Antibody replacements against sulfurtransferase TusD

The target is sulfurtransferase TusD from Litorivicinus lipolyticus: MKPYSLLISHESDATALDIARAMQATHQGLYRLFFFQAGVSQLNTNCYPTAGQSMAEQWSDFFAATQVDALACVTSALARGVLDTTQATKLGRHPTLCAGAALGGLGQLADAYEHSRVVHIK

The starting antibody Fv, numbered sequentially along each chain: VH: EVQLVESGGGLVQPGGSLRLSCVASGFDFIIHTMNWVRQAPGKGLEWLSYILQSGSRIYYADSVKGRFTISRDNAKNSMYLQMNSLRAEDTAVYYCVRSEFHFAGDRGGVILDSWGQGTLVTVSS VL: DIVMTQSPLSLPVTPGEPASISCRSSQSLLKGGRILLDWYLQKPGQSPQLLIYLASNRASGVPDRFSGSGSGTDFTLKISRVEAEDVGVYYCMQTLGPYTFGQGTRLEIK

In silico complex, binder last:
């Protein structure tokens, strides 16, 4: 049975993280988490939390614990100021992408569709 | 039922190259981070590298960075280690190792839980 | 790199008696409520096998005479009653940074 992947395009709540945790707990395994459009903002370390941990901190804890392959669409990320160290250096900015995620392209989303069952969290 | 079988070891001169292979079976290879670990004769264990599920991210120990390249072919349930510029201190048994998430209460972590039998690489003139 | 230091490096034990192996890290291994320290046993002629993960959790199939404890930088593996099958080399390993192992403790029956 193919593993699952999540395509995450919604900003600002723990729905996708709760689903990822549940999939991990059921032993179905996760192939890839792909953050797209507004979803990349969940990985921005500069987002102000309303209470408790930021979404970026929560995701980073999950990535560290699971080593899941977590990618943010490079186009969506750049448009929203979500920068890895490489892009931040090129642009004379500070990195804002949380630890444990990397920037990726739509080819890696296509790869997820080929090798897994993709669930879109909008 | 988890099986990891390494191959490709042998005798090579300093400065030479070898390519190691690991074939996996008995589990869903594509959802696991994979590792190479080595053990020099009569010595301890040294972690060398891991590669995430898709191969998109790779990490190396400083001792092999720039000389060794890890890769995987998920269609063949296989992982590889290309070793270049070999030195006498690279003489070791090389292990293919699977990472797996293990629960500890409501927390957990990724653990090196399954090890192959190893393949011997000897670097000698 | 995080340095892992084991003691003793050689541990002769009479069967039925307890054994204790220490492991010390060059920095704290506590992160996110987890203690990133694992223990492995390599029996003669075999590959290493997981014994204890995250400092104190026994791997599946590991007898309850094995226990792990510790926090911060100081860790201990205990065997309450050593059996002949426990012979081998014991390694601690940290996963906080690039993975590093202790030097190993060779447990032998005297």
């Amino acid at each position: 049975m193919k593993p699952y992947s999540l395509l995450i395009s919604h900003e600002s709540d723990a729905t996708a993280l709760d689903i990822a945790r549940a999939m991990q707990a059921t032993h179905q395994g996760l192939y890839r988490l792909f953050f797209f459009q507004a979803g990349v903002s969940q990985l921005n370390t500069n987002c102000y939390p309303t209470a408790g941990q930021s979404m970026a901190e929560q995701w980073s804890d999950f990535f560290a614990a699971t080593q899941v392959d977590a990618l943010a669409c490079v186009t969506s990320a750049l448009a929203r100021g979500v920068l890895d160290t490489t892009q931040a250096t090129k642009l004379g900015r500070h990195p804002t992408l949380c630890a444990g995620a990397a920037l990726g392209g739509l080819g890696q989303l296509a790869d997820a569709y080929e090798h897994s069952r993709v669930v879109h969290i909008k | 039922e988890v099986q990891l079988v390494e191959s490709g070891g042998g005798l090579v001169q300093p400065g030479g190259s070898l390519r190691l292979s690991c074939v996996a079976s008995g589990f869903d290879f594509i959802i696991h981070t994979m590792n190479w670990v080595r053990q020099a004769p009569g010595k301890g264990l040294e972690w060398l590298s891991y590669i995430l599920q898709s191969g998109s991210r790779i990490y190396y120990a400083d001792s092999v960075k720039g000389r060794f390249t890890i890769s995987r072919d998920n269609a063949k349930n296989s992982m590889y280690l290309q070793m270049n510029s070999l030195r006498a201190e690279d003489t070791a048994v090389y292990y293919c190792v699977r990472s797996e998430f293990h629960f500890a209460g409501d927390r957990g972590g990724v653990i090196l839980d399954s090890w192959g039998q190893g393949t011997l690489v000897t670097v000698s003139s | 790199d995080i340095v892992m230091t084991q003691s003793p490096l050689s541990l002769p034990v009479t069967p039925g008696e307890p054994a204790s192996i220490s492991c010390r890290s060059s920095q704290s291994l506590l992160k996110g409520g987890r203690i990133l320290l694992d223990w492995y046993l390599q029996k003669p002629g075999q590959s290493p096998q997981l014994l204890i993960y995250l400092a104190s959790n026994r791997a599946s199939g590991v007898p309850d005479r094995f226990s792990g404890s510790g926090s911060g930088t100081d860790f201990t593996l205990k065997i309450s009653r050593v059996e002949a099958e426990d012979v081998g080399v014991y390694y601690c390993m940290q996963t906080l940074g690039p993975y590093t192992f202790g030097q190993g403790t060779r447990l032998e029956i005297k």

All structures and outcomes here are computed predictions, plausible but untested by experiment.

What happens when the starting design, the initial template, receives VH I30V and T33S?

Prediction: The mutant is expected to bind far more weakly. In the template, VH Ile30 rests against target Pro3, Tyr31 and His115, and VH Thr33 hydrogen-bonds to target Gln67. Each replacement removes a methyl group and may loosen the fit, but no reliable pose emerges to show which matters.

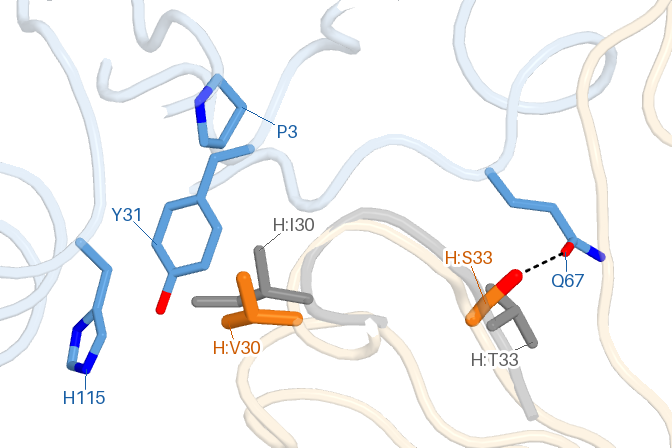
VH I30V and T33S near target Pro3, Tyr31, Gln67 and His115, with old side chains gray, new ones orange and target residues blue. Only one of the repeated predictions is pictured each time, with dashes for its possible hydrogen bonds; some don't hold up in repeat predictions, and the text doesn't count them.

How does VH I30V fare with VH I31S and S54Q?

Prediction: This is a large predicted loss, with no dependable pose. The shorter residues may give up nonpolar contact around target Pro3, while glutamine may be too long where VH Ser54 hydrogen-bonds to target Arg32 and Asp69.

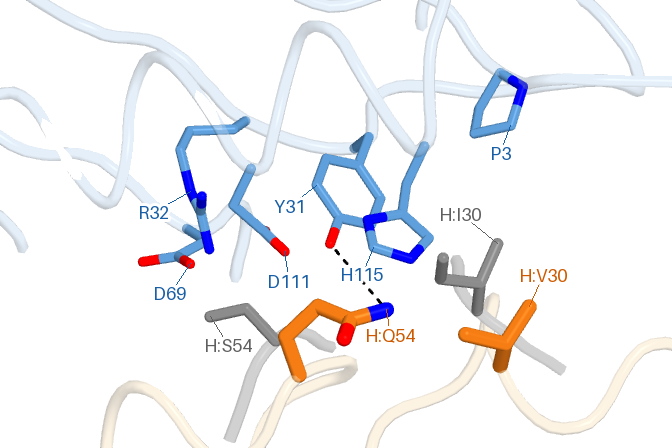
VH S54Q and I30V beside target Pro3, Tyr31, Arg32 and Asp69.

What do VH F101M and G108K do in CDR-H3?

Prediction: They are expected to hurt greatly. VH Phe101 lies against target Gln24 and Thr66, and VH Gly108 grazes target Ala65. Losing the ring or adding a long, charged chain could disturb the loop, but the model cannot place this mutant with confidence.

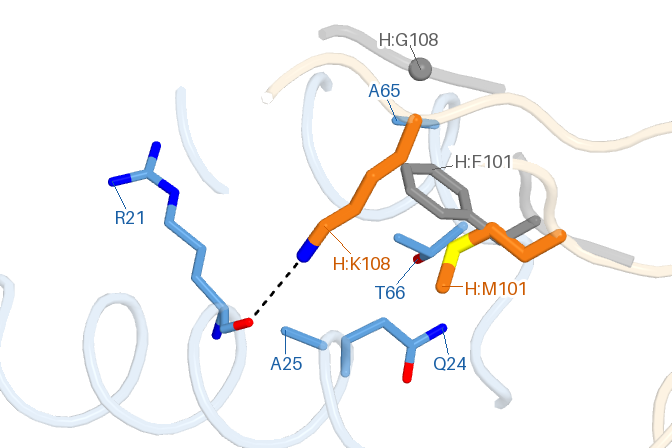
VH F101M and G108K with target Gln24, Ala65 and Thr66.

What follows from VH S54G alone, in CDR-H2?

Prediction: The mutant is predicted to bind far more tightly and becomes the template. The serine's hydrogen bonds to target Arg32 and Asp69 disappear, leaving only light contact. Nearby, VH Ser56 switches its hydrogen bond from target Asp69 to Gln108, and VH Arg57 gains one to the backbone of target Ala70. Glycine's small size and flexibility probably let the loop settle better.

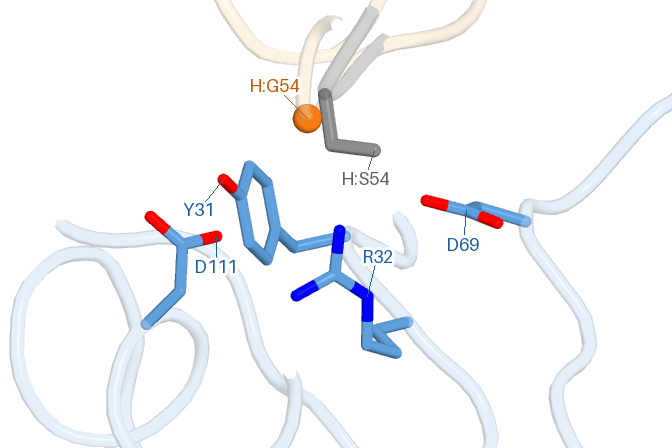
VH S54G facing target Tyr31, Arg32, Asp69 and Asp111.

What is the effect of VH I31T, VH T33V and VL Y99H?

Prediction: The trio is superior by the score and is carried forward. VH Thr31 keeps the contact with target Pro3 and adds Gly29, while VH Arg57 picks up target Ala101. VH Val33 still presses on target Gln67, and VL His99 only brushes it. Both lose their hydrogen bonds to Gln67, so those bonds appear dispensable, though no one replacement can take the credit.

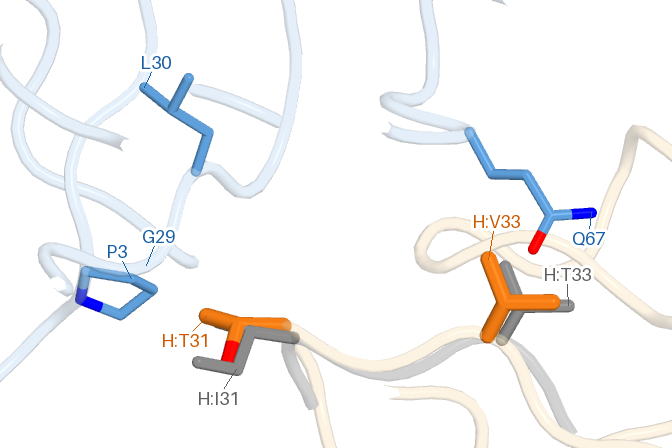
VH I31T and T33V beside target Pro3, Gly29, Leu30 and Gln67.

How does the template respond to VH G54N and VL R34H?

Prediction: Binding is predicted to weaken sharply, and the pose becomes uncertain. In this template the backbone of VH Gly54 hydrogen-bonds to target Asp69, and VL Arg34 leans on target Ala65. Asparagine may crowd the first site, and histidine may fall short of the second.

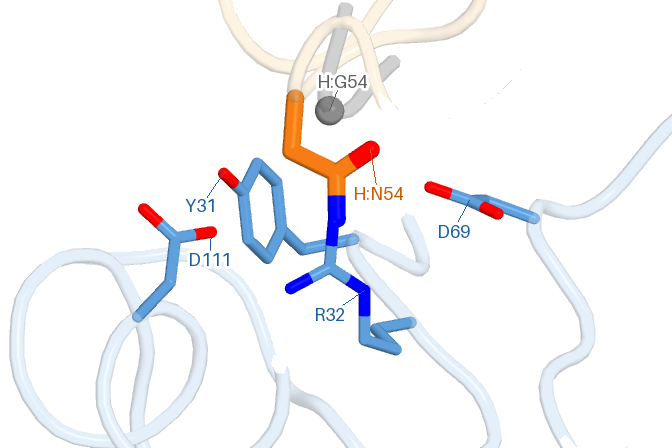
VH G54N, laid onto the template's pose, near target Tyr31, Arg32, Asp69 and Asp111.

What about VH G109S with VL G32D?

Prediction: A large loss is predicted. VH Ser109 just touches target Ala65, as the glycine does. VL Asp32, however, turns a glancing contact with target Asp61 into a close meeting of negative charges, and VL Lys31 loses its hydrogen bond and packing with target Ser60. Repulsion is a likely contributor.

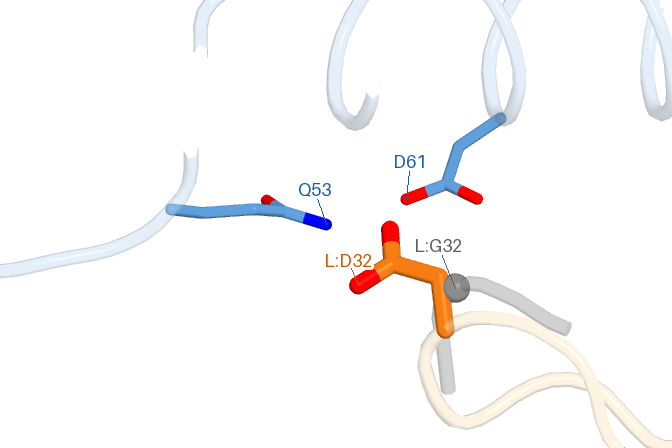
VL G32D near target Gln53 and Asp61.

What results when VH G54N accompanies VH G109R and VL R34Y?

Prediction: This mutant is far inferior by the score and has no trustworthy pose. Arginine and tyrosine change the shape of the surface meeting target Ala65, and asparagine again displaces the glycine bonded to target Asp69. The shared G54N is a suspect in both poor results, but is never tested alone.

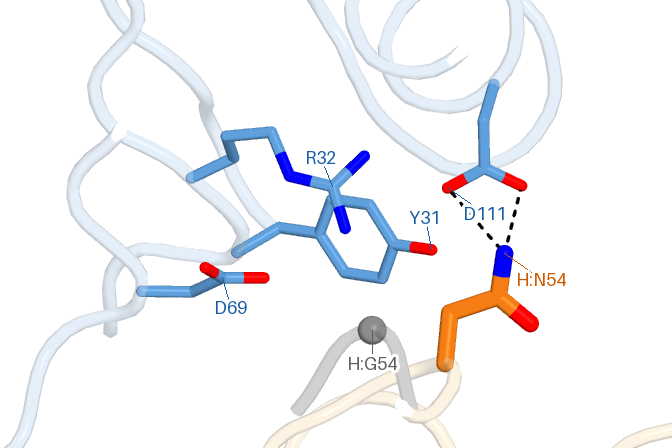
VH G54N among target Tyr31, Arg32, Asp69 and Asp111.

How do VH G108S and VL K31R affect binding?

Prediction: The pair is expected to hurt. VL Lys31 makes a salt bridge to target Asp61, hydrogen-bonds to Ser60 and lies along both and Ala64. Arginine keeps only the salt bridge, suggesting that shape matters as well as charge. VH Ser108 remains marginal at target Ala65, while VH Phe101 loses its contact there.

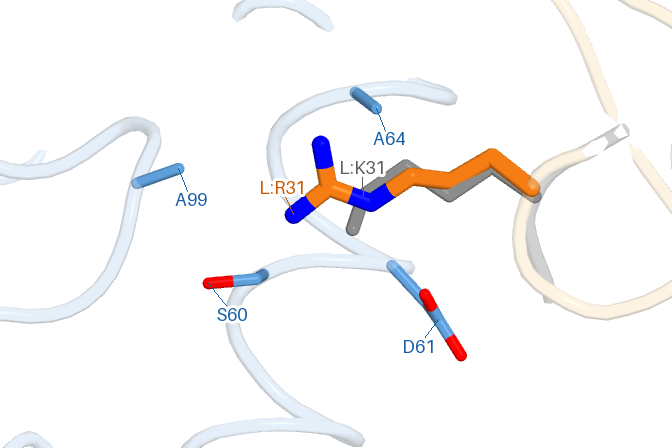
VL K31R beside target Ser60, Asp61 and Ala64.

What comes of VH S56T with F103M?

Prediction: Together they are predicted to strengthen binding, and the mutant becomes the template. VH Thr56 preserves the serine's hydrogen bond to target Gln108. VH Met103 stays against target Ala25 but lacks the ring's contact with His27. These contacts do not explain the gain.

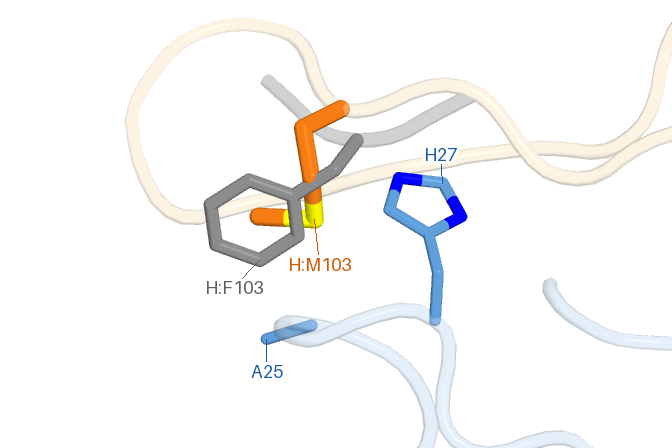
VH F103M next to target Ala25 and His27.

How does a mutant with VH T56D and VL G32S compare?

Prediction: It is predicted to bind more weakly. VH Asp56 retains the bond to target Gln108 and adds a salt bridge to Arg32, but sits near the like charge of Asp69, and VH Arg57 loses contact with target Leu71. VL Ser32 gains a hydrogen bond to target Asp61 while VL Lys31 stops packing against Ser60 and Asp61. These costs seem to outweigh the new bonds.

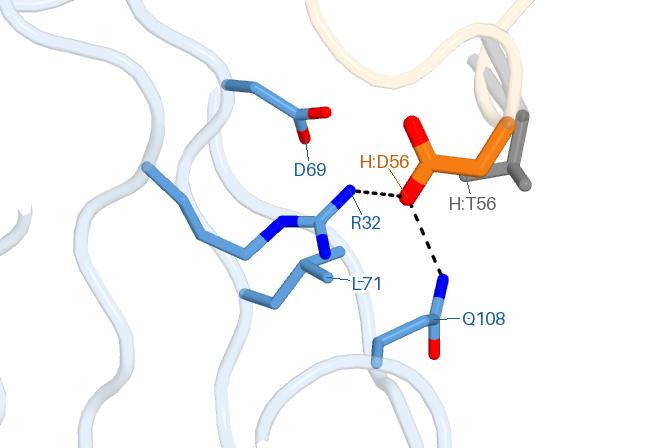
VH T56D amid target Arg32, Asp69, Leu71 and Gln108.

What do VH S99T, F101L and G108S bring to CDR-H3?

Prediction: Binding is expected to stay about the same, so the template stands. VH Leu101 keeps the contacts with target Gln24 and Thr66 but not Ala65, and VH Val110 loses its backbone hydrogen bond to Ala65. VH Thr99, like the serine, only skims target Gln67; VH Ser108 skims Ala65 and now Thr66. An aromatic ring at VH 101 thus seems optional in this combination.

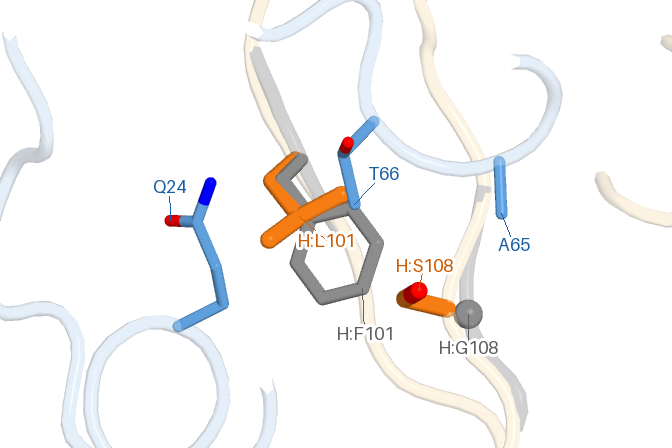
VH F101L and G108S with target Gln24, Ala65 and Thr66.

What if VH R57Q and M103I join VL K31R?

Prediction: The result is a predicted loss. VH Gln57 trades the arginine's salt bridge with target Asp69 for a hydrogen bond and no longer reaches Gly100 or Ala101. VH Ile103 still meets target Ala25, while VL Arg31 again lacks the lysine's bond to target Ser60. Hydrogen bonds from VH Thr56 to target Gln108 and VH Val110 to target Ala65 also vanish, so the cost may be shared.

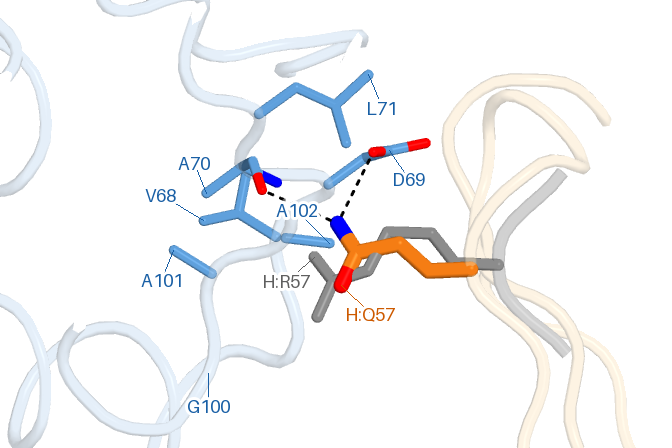
VH R57Q near target Asp69, Ala70, Leu71, Gly100, Ala101 and Ala102.

What does VL G32S do by itself in CDR-L1?

Prediction: It is predicted to weaken binding. The serine hydrogen-bonds to target Asp61, and VL Arg34 gains a bond to that residue's backbone. Yet VL Lys31 loses its hydrogen bond to target Ser60 and its packing on Ser60 and Asp61. Every mutant replacing this glycine disturbs the lysine, suggesting that glycine helps position it.

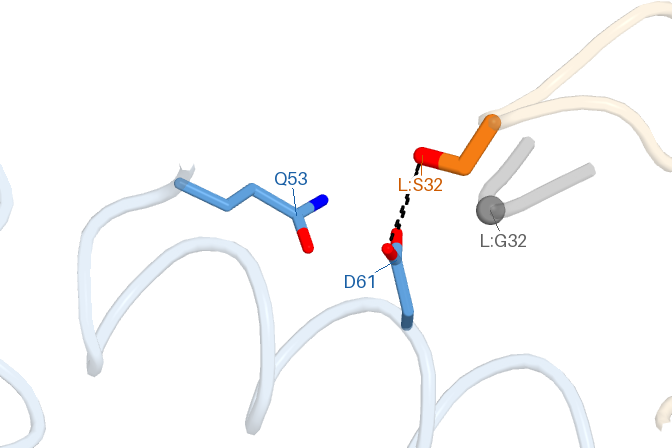
VL G32S close to target Gln53 and Asp61.

The best design, far superior to the start by the score and with a confidently modelled interface, carries VH I31T, T33V, S54G, S56T and F103M, plus VL Y99H: VH: EVQLVESGGGLVQPGGSLRLSCVASGFDFITHVMNWVRQAPGKGLEWLSYILQGGTRIYYADSVKGRFTISRDNAKNSMYLQMNSLRAEDTAVYYCVRSEFHMAGDRGGVILDSWGQGTLVTVSS VL: DIVMTQSPLSLPVTPGEPASISCRSSQSLLKGGRILLDWYLQKPGQSPQLLIYLASNRASGVPDRFSGSGSGTDFTLKISRVEAEDVGVYYCMQTLGPHTFGQGTRLEIK

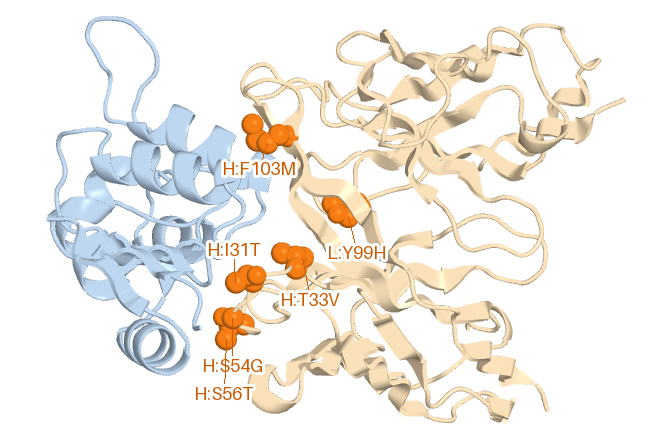
The whole final complex, with the target pale blue, the binder pale orange and side chains that differ from the start as orange spheres.

Around target Asp69, the predictions favor glycine at VH 54, a long, positive arginine at VH 57, and a small, neutral hydrogen-bonding residue at VH 56 for target Gln108. At target Ser60 and Asp61, they favor VL Lys31 followed by glycine.

Elsewhere, the favored design covers target Pro3 with VH Ile30 and Thr31, and meets target Gln67 with VH Val33, Tyr50 and Val110. Sizeable nonpolar side chains at VH 101 and 103 lie along target Gln24, Ala25 and Thr66.

The predictions argue against acidic residues near target Asp61 or Asp69, and against new hydrogen bonds that displace VL Lys31. Larger side chains at VH 54, long charged ones at VH 108 or 109, and changes at VH Ile30 or VL Arg34 also look risky, although these appear only in combinations.